# Antibody Fv design against a bacterial pathogenicity locus protein

Target, the pathogenicity locus protein: MTTESRSADRALRSLQSLPGIGPSLAADLARLGFREPEDLAGQDGLTLFRMLEAHTGLRQDPLVLDAFRCACHSASSLEHDKELIKPWVWARTRPSRMELALM

Starting Fv, numbered sequentially along each chain: VH: QVKLVQSGAEVKKPGASVKVSCKASGYDFTRYPIAWVRQAPGQGLEWIGEILYLVDWTNYAQKFQGRATMTADTSTSTVYMELSSLRSEDTAVYYCARLATPAIKDAVWGQGTTVTVSS VL: DIQMTQSPSSLSASVGDRVTITCQASQDIFKLLNWYQQKPGKAPKLLIYYASNLASGVPSRFSGSGSGTDYTFTISSLQPEDIATYYCQQYFKRPLTFGGGTKVEIK

Computed backbone of the complex, before any changes:
């Protein structure tokens, strides 16, 4: 990790407090204009996932969609269902690739 | 109050370079992408690219790759865009902007910098 | 790259008229679309973000709608101060791209 990479990791540490958001996804969120957990309040995790795929030009791991949906939910309210703050729970309602194409 | 203030008009000859500055105030510019957009006389708007200091990232439209260079100076809160190998087609008003994103529900534009390329 | 096709390129209307401008994207942009107003010699001003949300301080006669590839901007009752060029701009995918603009004049 370069000195510049370590600085970015520290500067984005608050985003990484969100479940499923590591250094790489935090940097991607910053490039899309999301700098703090509060910036995800009211956002749609599916929209963020689509932007990330467009931004990178690559299909992303479906687990990233789960993480984004969980993070947006977690940022949107102070009171949460204990199950809905777990990223993997969102896999239960994850759209298939076919469903994403039709939405 | 969030504000972007740009350097003054430039007149250049073909083959030269120009470096336009954009001073940010009223917010921490290092945490937001800053874009550069140009507008040729009587024409529409064209995105050149963007810089995000926070993650040491620049992104240029393919048309400008290799000619445009964006940098930032945190000590002066200033972003720069340098365009090299100028041609008459590069005559335009150049804007810096903090554009809307899903998280950023406003846009802030600099006043524009006129760059004229003529022989 | 996402091509934004804006129409009409110009229009002339009377004060009080309803004005409609359309913008079509070459692919789905999921409502990630802004509308700007630009007066001669000035920087663009954001009017609408996320296809339909009015930016702070913008009069309610301005509105936007649409989804998928097809978007519409409306001025419900044209005012003399609305003489300007209007641009759509997608922000779903880089490079960010703008429509060709619509020049609005009072007849």
């Amino acid at each position: 990790m370069t000195t510049e990479s370590r600085s970015a990791d520290r500067a984005l540490r608050s985003l990484q407090s969100l479940p499923g958001i590591g250094p790489s996804l935090a940097a991607d969120l910053a490039r899309l204009g999301f700098r703090e957990p509060e910036d995800l309040a009211g956002q749609d995790g599916l929209t963020l996932f689509r932007m990330l795929e467009a931004h990178t030009g690559l299909r992303q791991d479906p687990l990233v969609l789960d993480a984004f949906r969980c993070a947006c939910h977690s940022a949107s309210s102070l009171e949460h269902d204990k199950e809905l703050i777990k990223p993997w729970v969102w896999a239960r309602t994850r759209p298939s690739r076919m469903e994403l194409a039709l939405m | 109050q969030v504000k972007l203030v740009q350097s003054g008009a430039e007149v250049k000859k073909p083959g030269a370079s120009v470096k336009v500055s954009c001073k940010a105030s009223g917010y921490d510019f290092t945490r937001y992408p800053i874009a550069w957009v140009r507008q040729a006389p009587g024409q529409g708007l064209e995105w050149i690219g963007e810089i995000l200091y926070l993650v040491d990232w620049t992104n240029y439209a393919q048309k400008f790759q290799g000619r445009a260079t964006m940098t930032a100076d945190t000590s002066t809160s200033t972003v720069y865009m340098e365009l090299s190998s100028l041609r008459s087609e590069d005559t335009a008003v150049y804007y810096c902007a903090r554009l809307a994103t899903p998280a950023i529900k406003d846009a802030v534009w600099g006043q524009g910098t006129t760059v004229t390329v003529s022989s | 790259d996402i091509q934004m096709t804006q129409s009409p390129s110009s229009l002339s209307a009377s004060v009080g008229d309803r004005v409609t401008i359309t913008c079509q994207a070459s692919q789905d942009i999921f409502k990630l679309l802004n509308w700007y107003q630009q007066k001669p010699g000035k920087a663009p001003k954001l009017l609408i973000y996320y296809a339909s949300n009015l930016a702070s301080g913008v009069p309610s006669r301005f509105s936007g709608s649409g989804s998928g590839t097809d978007y519409t901007f409306t001025i419900s009752s044209l005012q003399p101060e609305d003489i300007a060029t209007y641009y759509c701009q997608q922000y779903f995918k880089r490079p960010l791209t703008f429509g060709g603009g619509t020049k609005v004049e009072i007849k």

All structures and binding effects described here were computed, and none was measured.

## 1. Heavy L52→I / light F92→S

Heavy L52, in CDR-H2, rested against target A30 and R31, while light F92, in CDR-L3, covered target R50, M51 and A54. The candidate was predicted to bind far less tightly than the template, the best design so far and here the starting Fv. It could not be placed reliably on the target. Serine probably left a largely nonpolar patch uncovered, although the altered branching at heavy 52 may also have contributed.

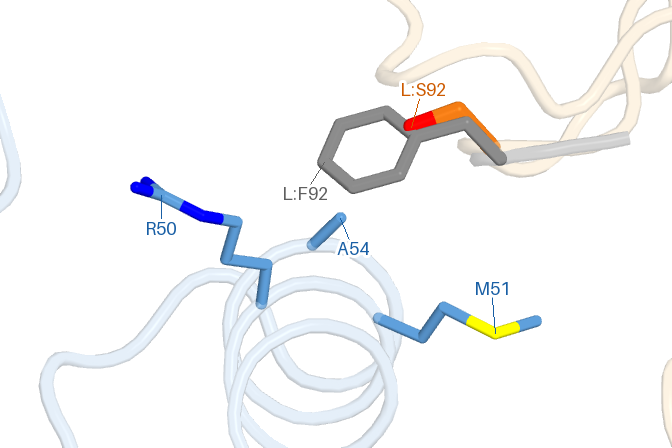
Light F92→S overlaid on the template's pose near target R50, M51 and A54, with the old side chain gray, the new one orange and target residues blue. Only one of the repeated predictions is pictured each time, with dashes for its possible hydrogen bonds; the text goes by what most predictions agree on, which may be fewer bonds.

## 2. Heavy R31→E / heavy L52→M

Heavy R31, in CDR-H1, formed a salt bridge with target E36 and lay against the like-charged target R35, hydrogen-bonding to its backbone. Heavy L52 met target A30 and R31. Together, the edits were a large setback for predicted binding. No dependable binding mode emerged. Glutamate may have turned attraction to E36 into repulsion, but its effect could not be separated from methionine's.

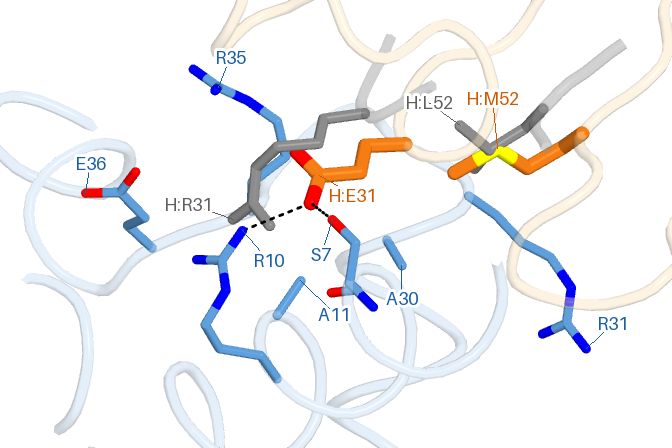
Heavy R31→E / heavy L52→M near target A30, R31, R35 and E36.

## 3. Light D28→W / light L32→V / light F92→L

In CDR-L1, light D28 grazed target M103 and light L32 touched target M51. Light F92 spanned target R50, M51 and A54. This candidate performed worse than the template in the prediction.

The tryptophan and light F30 both settled against M103, light Y50 hydrogen-bonded to target T47, and heavy I104 reached target G33. Valine kept M51, but the leucine at light 92 lost R50. The added contacts apparently did not make up for smaller side chains around M51.

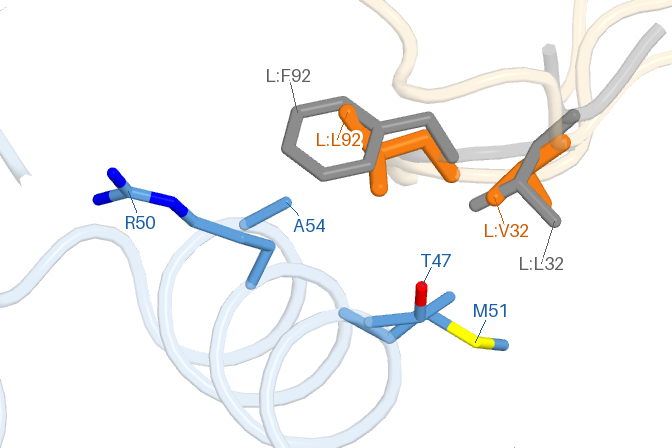
Light F92→L / light L32→V beside target T47, R50, M51 and A54.

## 4. Heavy P102→A / light L32→D

Heavy P102, in CDR-H3, sat against target F34 and M51, and its backbone hydrogen-bonded to target Q43. Light L32 also contacted M51. The candidate was expected to bind much more weakly than the template. Its position on the target was uncertain. Alanine lacks proline's rigid ring, and aspartate would put a charge beside a nonpolar methionine, so either edit could have disrupted this patch.

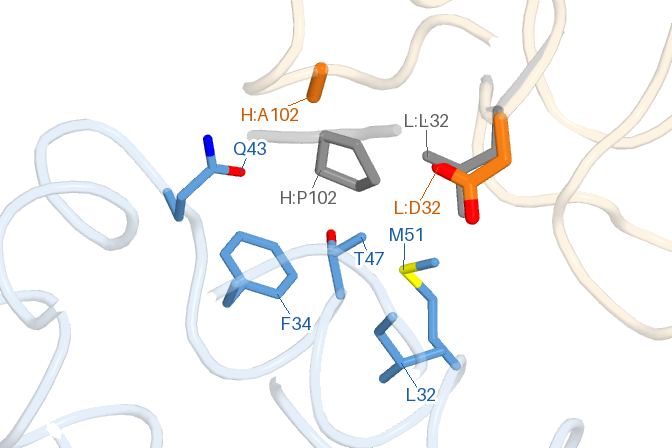
Heavy P102→A / light L32→D overlaid on the template's pose near target F34, Q43 and M51.

## 5. Heavy K105→L / light Y91→K

Heavy K105, in CDR-H3, had no lasting contact with the target, and light Y91, in CDR-L3, only brushed target M51. The pair proved a major setback for computed binding. No reliable complex was obtained, and the sparse original contacts did not explain why. One possibility is that these residues supported the neighboring loops.

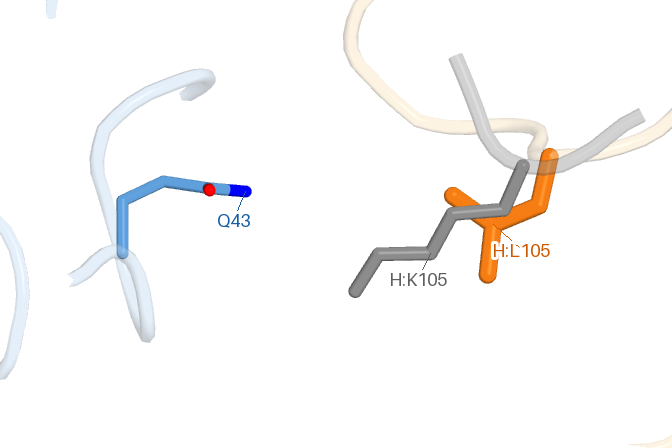
Heavy K105→L overlaid on the template's pose near target Q43.

## 6. Heavy R31→K / heavy V55→I

Heavy R31 engaged target R35 and E36, and heavy V55, in CDR-H2, touched target A27. In the model, this candidate outperformed the template, and both edits were carried forward.

Isoleucine kept A27 and extended to target L12 and R31. Lysine still lay against R35, without arginine's hydrogen bond, salt bridge or close approach of like charges. Fuller nonpolar contact or reduced repulsion could account for the gain, but neither edit was tested alone.

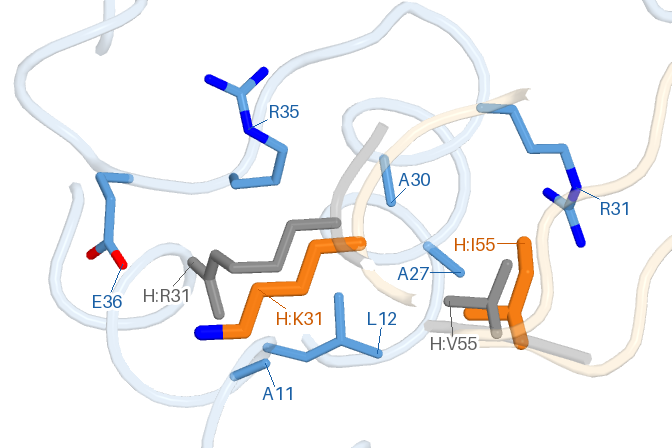
Heavy R31→K / heavy V55→I among target L12, A27, R31, R35 and E36.

## 7. Heavy P33→K / light F30→L / light R94→L

Heavy P33, in CDR-H1, made only glancing contact with target A30 and R31. Light F30, in CDR-L1, leaned on target R50, and light R94, in CDR-L3, skirted target R31 and H55. The candidate was predicted to bind more tightly and became the template.

The lysine hydrogen-bonded to the backbone of target R31, light L30 touched target T47 as well as R50, and light L94 took up contact with H55 as heavy W57 lost it. The backbones of light Y91 and F92 gained hydrogen bonds to H55, as did heavy S77 to target E4. Removing a positive charge near target R31 may have let CDR-L3 settle closer, though the credit belonged to the edits jointly.

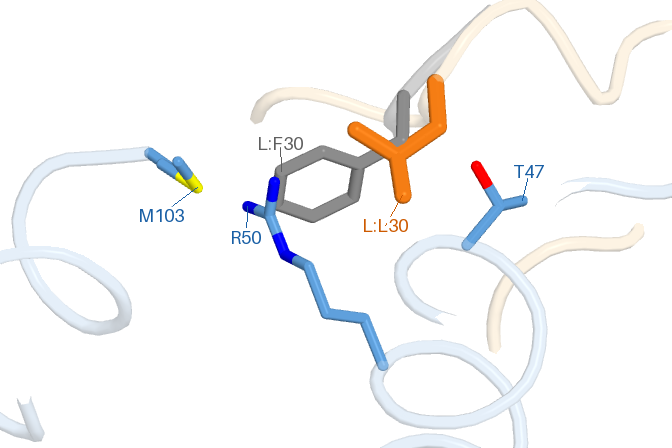
Light F30→L beside target T47, R50 and M103.

## 8. Heavy K31→H / heavy Y53→S

In the new template, heavy K31 touched target A8, A11 and R35 and formed a salt bridge with target E36. Heavy Y53, in CDR-H2, made no consistent contact. The edits were neutral for predicted binding and were not kept.

Histidine retained only R35, and serine stayed clear of the target. The hydrogen bonds to target S7 and E4 disappeared, while heavy K33 and L54 gained contacts with target R31 and A11, respectively. The E36 salt bridge therefore seemed dispensable.

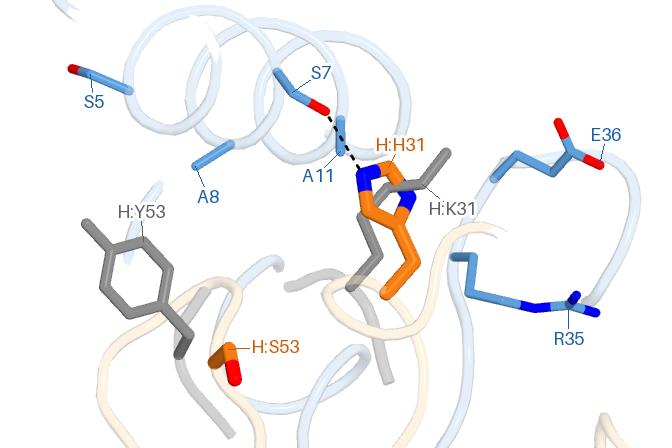
Heavy K31→H / heavy Y53→S near target A8, A11, R35 and E36.

## 9. Heavy Y32→K / light L32→I

Heavy Y32, in CDR-H1, lay along target R35 and hydrogen-bonded to it, while light L32 met target M51. The candidate's computed performance fell far below the template's.

Isoleucine preserved the M51 contact, but the lysine did not engage the target. Nearby, heavy D28 lost target S7, and heavy K31 lost target A11 and E36. A positive charge replacing an aromatic ring beside an arginine probably loosened CDR-H1, although a cost from isoleucine could not be excluded.

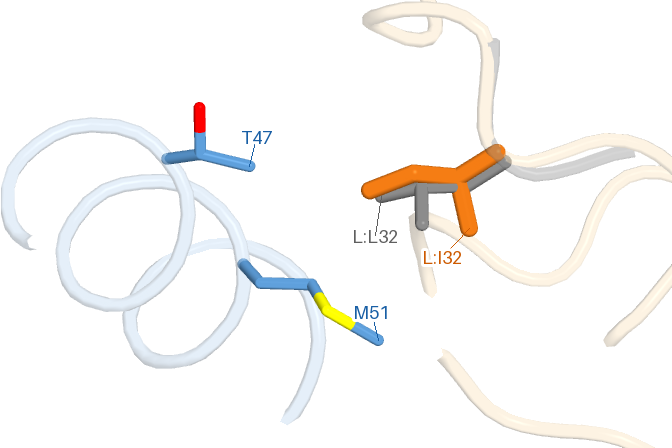
Light L32→I beside target T47 and M51.

## 10. Heavy Y53→D / heavy I55→V

Heavy Y53 had no stable partner, whereas heavy I55 touched target L12, A27 and R31. The candidate was expected to bind about as well as the template, which was retained.

Aspartate also found no partner. Valine kept L12 and A27 but lost target R31, against which heavy K33 now rested. Either branched side chain appeared adequate here, cautioning against crediting isoleucine alone for the gain in candidate 6.

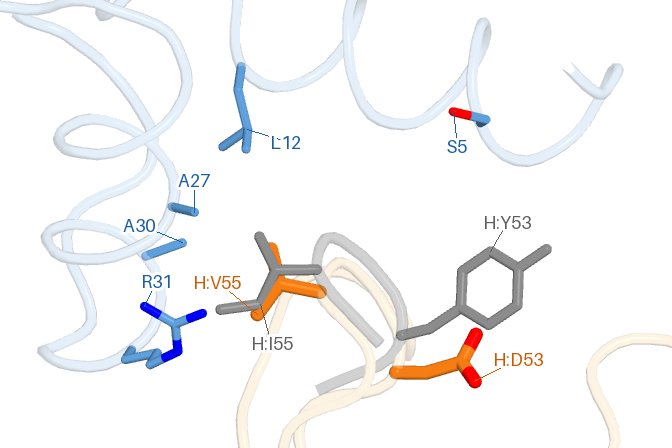
Heavy Y53→D / heavy I55→V near target S5, L12, A27 and R31.

## 11. Light L30→V / light L32→E / light F92→L

Light L30 contacted target T47 and R50, and light L32 contacted target M51. Light F92 covered target R50, M51 and A54, with a backbone hydrogen bond to target H55. The combination was a severe setback for modelled binding. No trustworthy placement was found. As in candidate 4, an acid beside M51 was a plausible cause, here accompanied by the shrinking of two nonpolar neighbors.

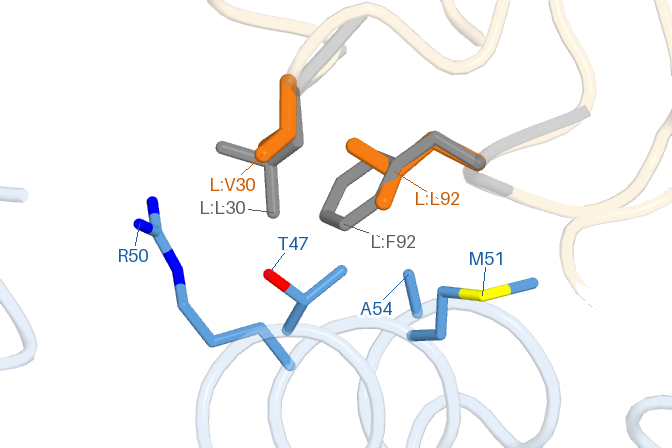
Light L30→V / light F92→L overlaid on the template's pose near target T47, R50, M51 and A54.

## 12. Heavy P102→F / light K93→H

Heavy P102 nestled among target F34, L48 and M51 and kept its backbone bond to target Q43. Light K93, in CDR-L3, touched target A54. The candidate was predicted to perform far worse than the template. Its binding mode was unresolved. With both a smaller and a larger replacement faring badly, proline's shape seemed important, though each had been paired with another edit.

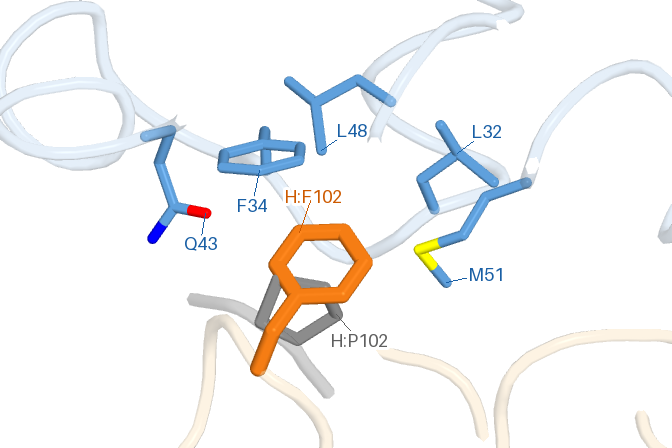
Heavy P102→F overlaid on the template's pose among target F34, Q43, L48 and M51.

## 13. Heavy D28→G / light Y91→K

Heavy D28, in CDR-H1, hydrogen-bonded to target S7, and the backbone of light Y91 to target H55. Binding was predicted to be much weaker than the template's. The Fv again had no well-defined position. Glycine removed a polar side chain and may have made its loop more flexible, but the lysine shared with candidate 5 cast suspicion on light 91.

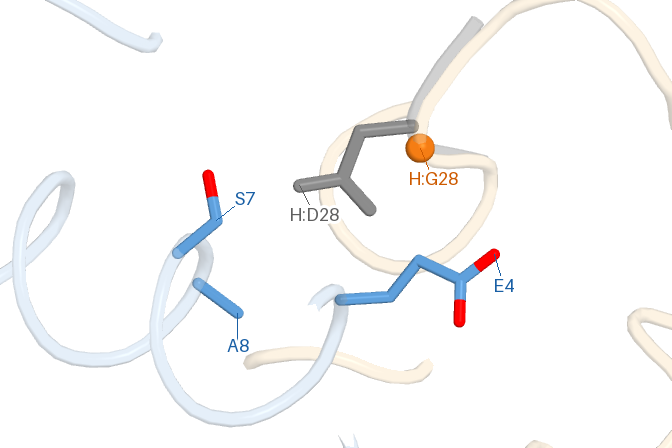
Heavy D28→G overlaid on the template's pose near target E4, S7 and A8.

## 14. Heavy L52→A / light Y91→H

Heavy L52 rested on target A30, and light Y91 bonded to target H55 through its backbone. These edits were a large setback in the binding prediction.

Histidine kept that bond, but alanine fell short of the target. Heavy T101 and I104 lost target G33 and R35, respectively, and heavy T74 replaced heavy S77 beside target E4. Both original side chains may have braced CDR-H3, which would fit the poor results of their other replacements.

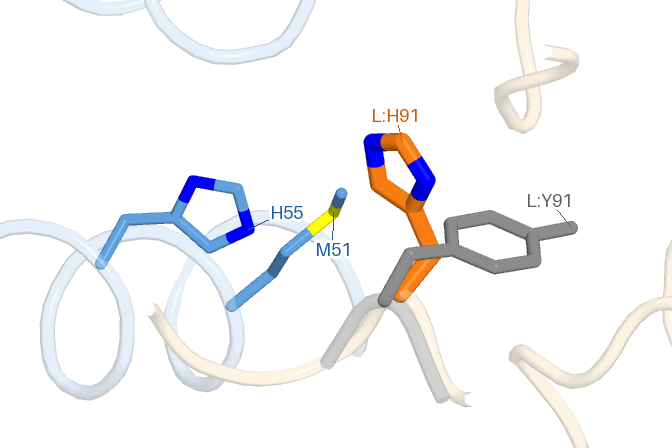
Light Y91→H beside target M51 and H55.

## 15. Heavy N59→Y / heavy A103→N

Heavy N59, in CDR-H2, only just reached target H55, while heavy A103, in CDR-H3, fitted against target F34 and D39. In the calculation, the candidate did far worse than the template.

Tyrosine made no persistent contact, and asparagine kept only F34. Heavy I104 lost target R35, light L30 lost target T47, and light Y91 lost its bond to H55. Larger side chains at either site may have disturbed the fit of both chains.

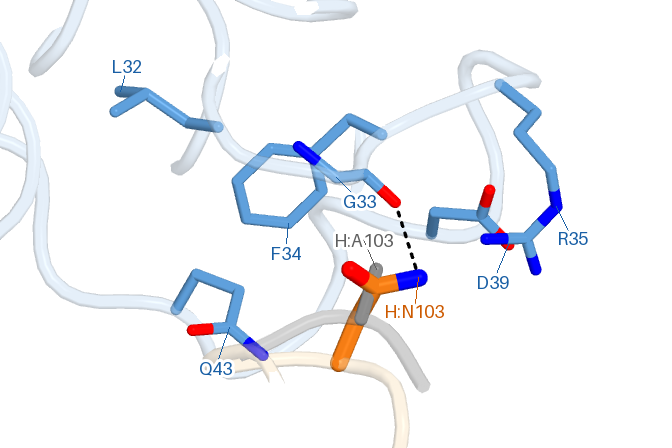
Heavy A103→N near target G33, F34, R35 and D39.

## 16. Heavy N59→L / light K93→F

Heavy N59 lay at the edge of target H55, and light K93 against target A54. The candidate was expected to bind far less tightly than the template.

Phenylalanine kept A54 and leucine made no lasting contact, but the Fv shifted on the target. Heavy Y32 lost its hydrogen bond to target R35, and heavy S77 its bond to target E4. Added nonpolar bulk near A54 and H55 may have displaced the whole interface.

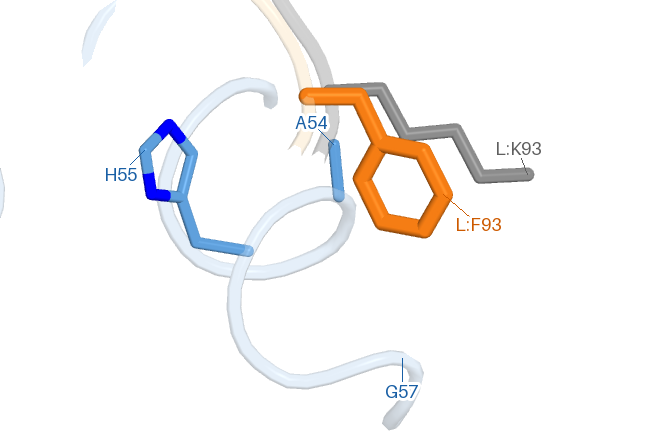
Light K93→F beside target A54, H55 and G57.

## 17. Heavy W57→I / heavy A100→P

Heavy W57, in CDR-H2, lay against target R31, and heavy A100, in CDR-H3, had no regular contact. The pair improved predicted binding and was carried forward.

Isoleucine kept R31, and proline remained off the target. Heavy L54 and I55 took over target A30 from heavy L52, while heavy K31 lost its salt bridge to target E36. The smaller side chain may have let CDR-H2 reseat, or proline may have stiffened CDR-H3.

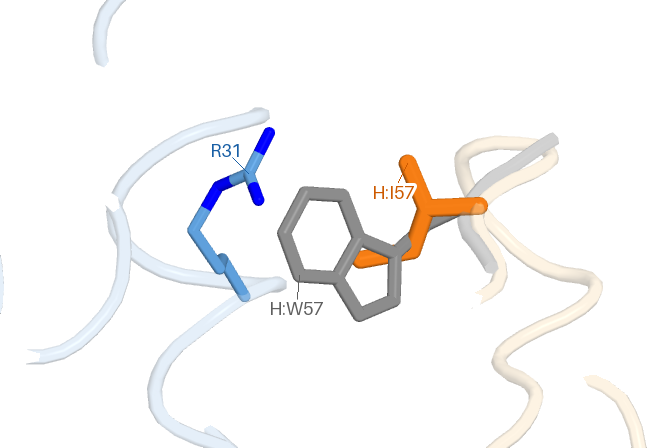
Heavy W57→I beside target R31.

## 18. Heavy Y53→S / light L30→Q

Heavy Y53 grazed target S5, and light L30 touched target T47 and R50. The candidate's predicted performance was on par with the template's, and the edits were not adopted.

Serine made no steady contact, and heavy L54 lost target A30. Glutamine gave up T47 but lay against R50 and hydrogen-bonded to it, apparently an even exchange.

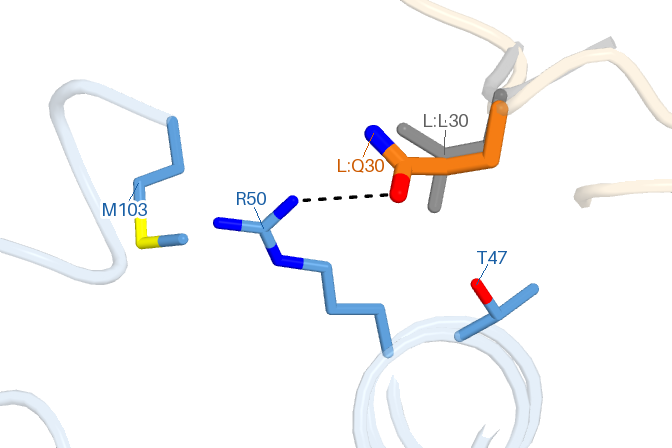
Light L30→Q beside target T47, R50 and M103.

## The final design and the target's preferences

Candidate 17 was the best design overall, with a confidently modelled interface and predicted binding far better than the starting Fv's. It carried heavy R31→K / P33→K / V55→I / W57→I / A100→P and light F30→L / R94→L.

Final sequence: VH: QVKLVQSGAEVKKPGASVKVSCKASGYDFTKYKIAWVRQAPGQGLEWIGEILYLIDITNYAQKFQGRATMTADTSTSTVYMELSSLRSEDTAVYYCARLPTPAIKDAVWGQGTTVTVSS VL: DIQMTQSPSSLSASVGDRVTITCQASQDILKLLNWYQQKPGKAPKLLIYYASNLASGVPSRFSGSGSGTDYTFTISSLQPEDIATYYCQQYFKLPLTFGGGTKVEIK

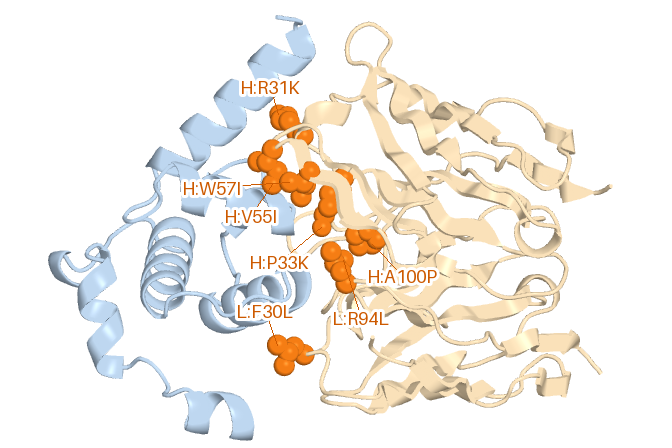
The final complex, with the target pale blue, the binder pale orange and side chains that differ from the start shown as orange spheres.

Because edits always came in groups, preferences at single positions remained inferences. The predictions favored nonpolar cover for the target surface from F34 to A54, supplied by proline at heavy 102, a small alanine at heavy 103, leucine at light 32 and phenylalanine at light 92. Target L12, A27, A30 and R31 were suited by aliphatic side chains at heavy 54, 55 and 57, with leucine retained at heavy 52 and lysine at heavy 33 bonding to the target backbone.

Target R35 was best matched by tyrosine at heavy 32, and target H55 by leucine at light 94 and the backbone of light Y91 and F92. Heavy 53 tolerated serine or aspartate, heavy 31 lysine or histidine, and light 30 leucine or glutamine.

The predictions disfavored candidates with acids at light 32 or heavy 31, lysine at heavy 32, a smaller residue at light 92, or larger ones at heavy 59 and 103. Replacing heavy L52, heavy P102, light Y91 or light K93 likewise accompanied much weaker predicted binding in every case.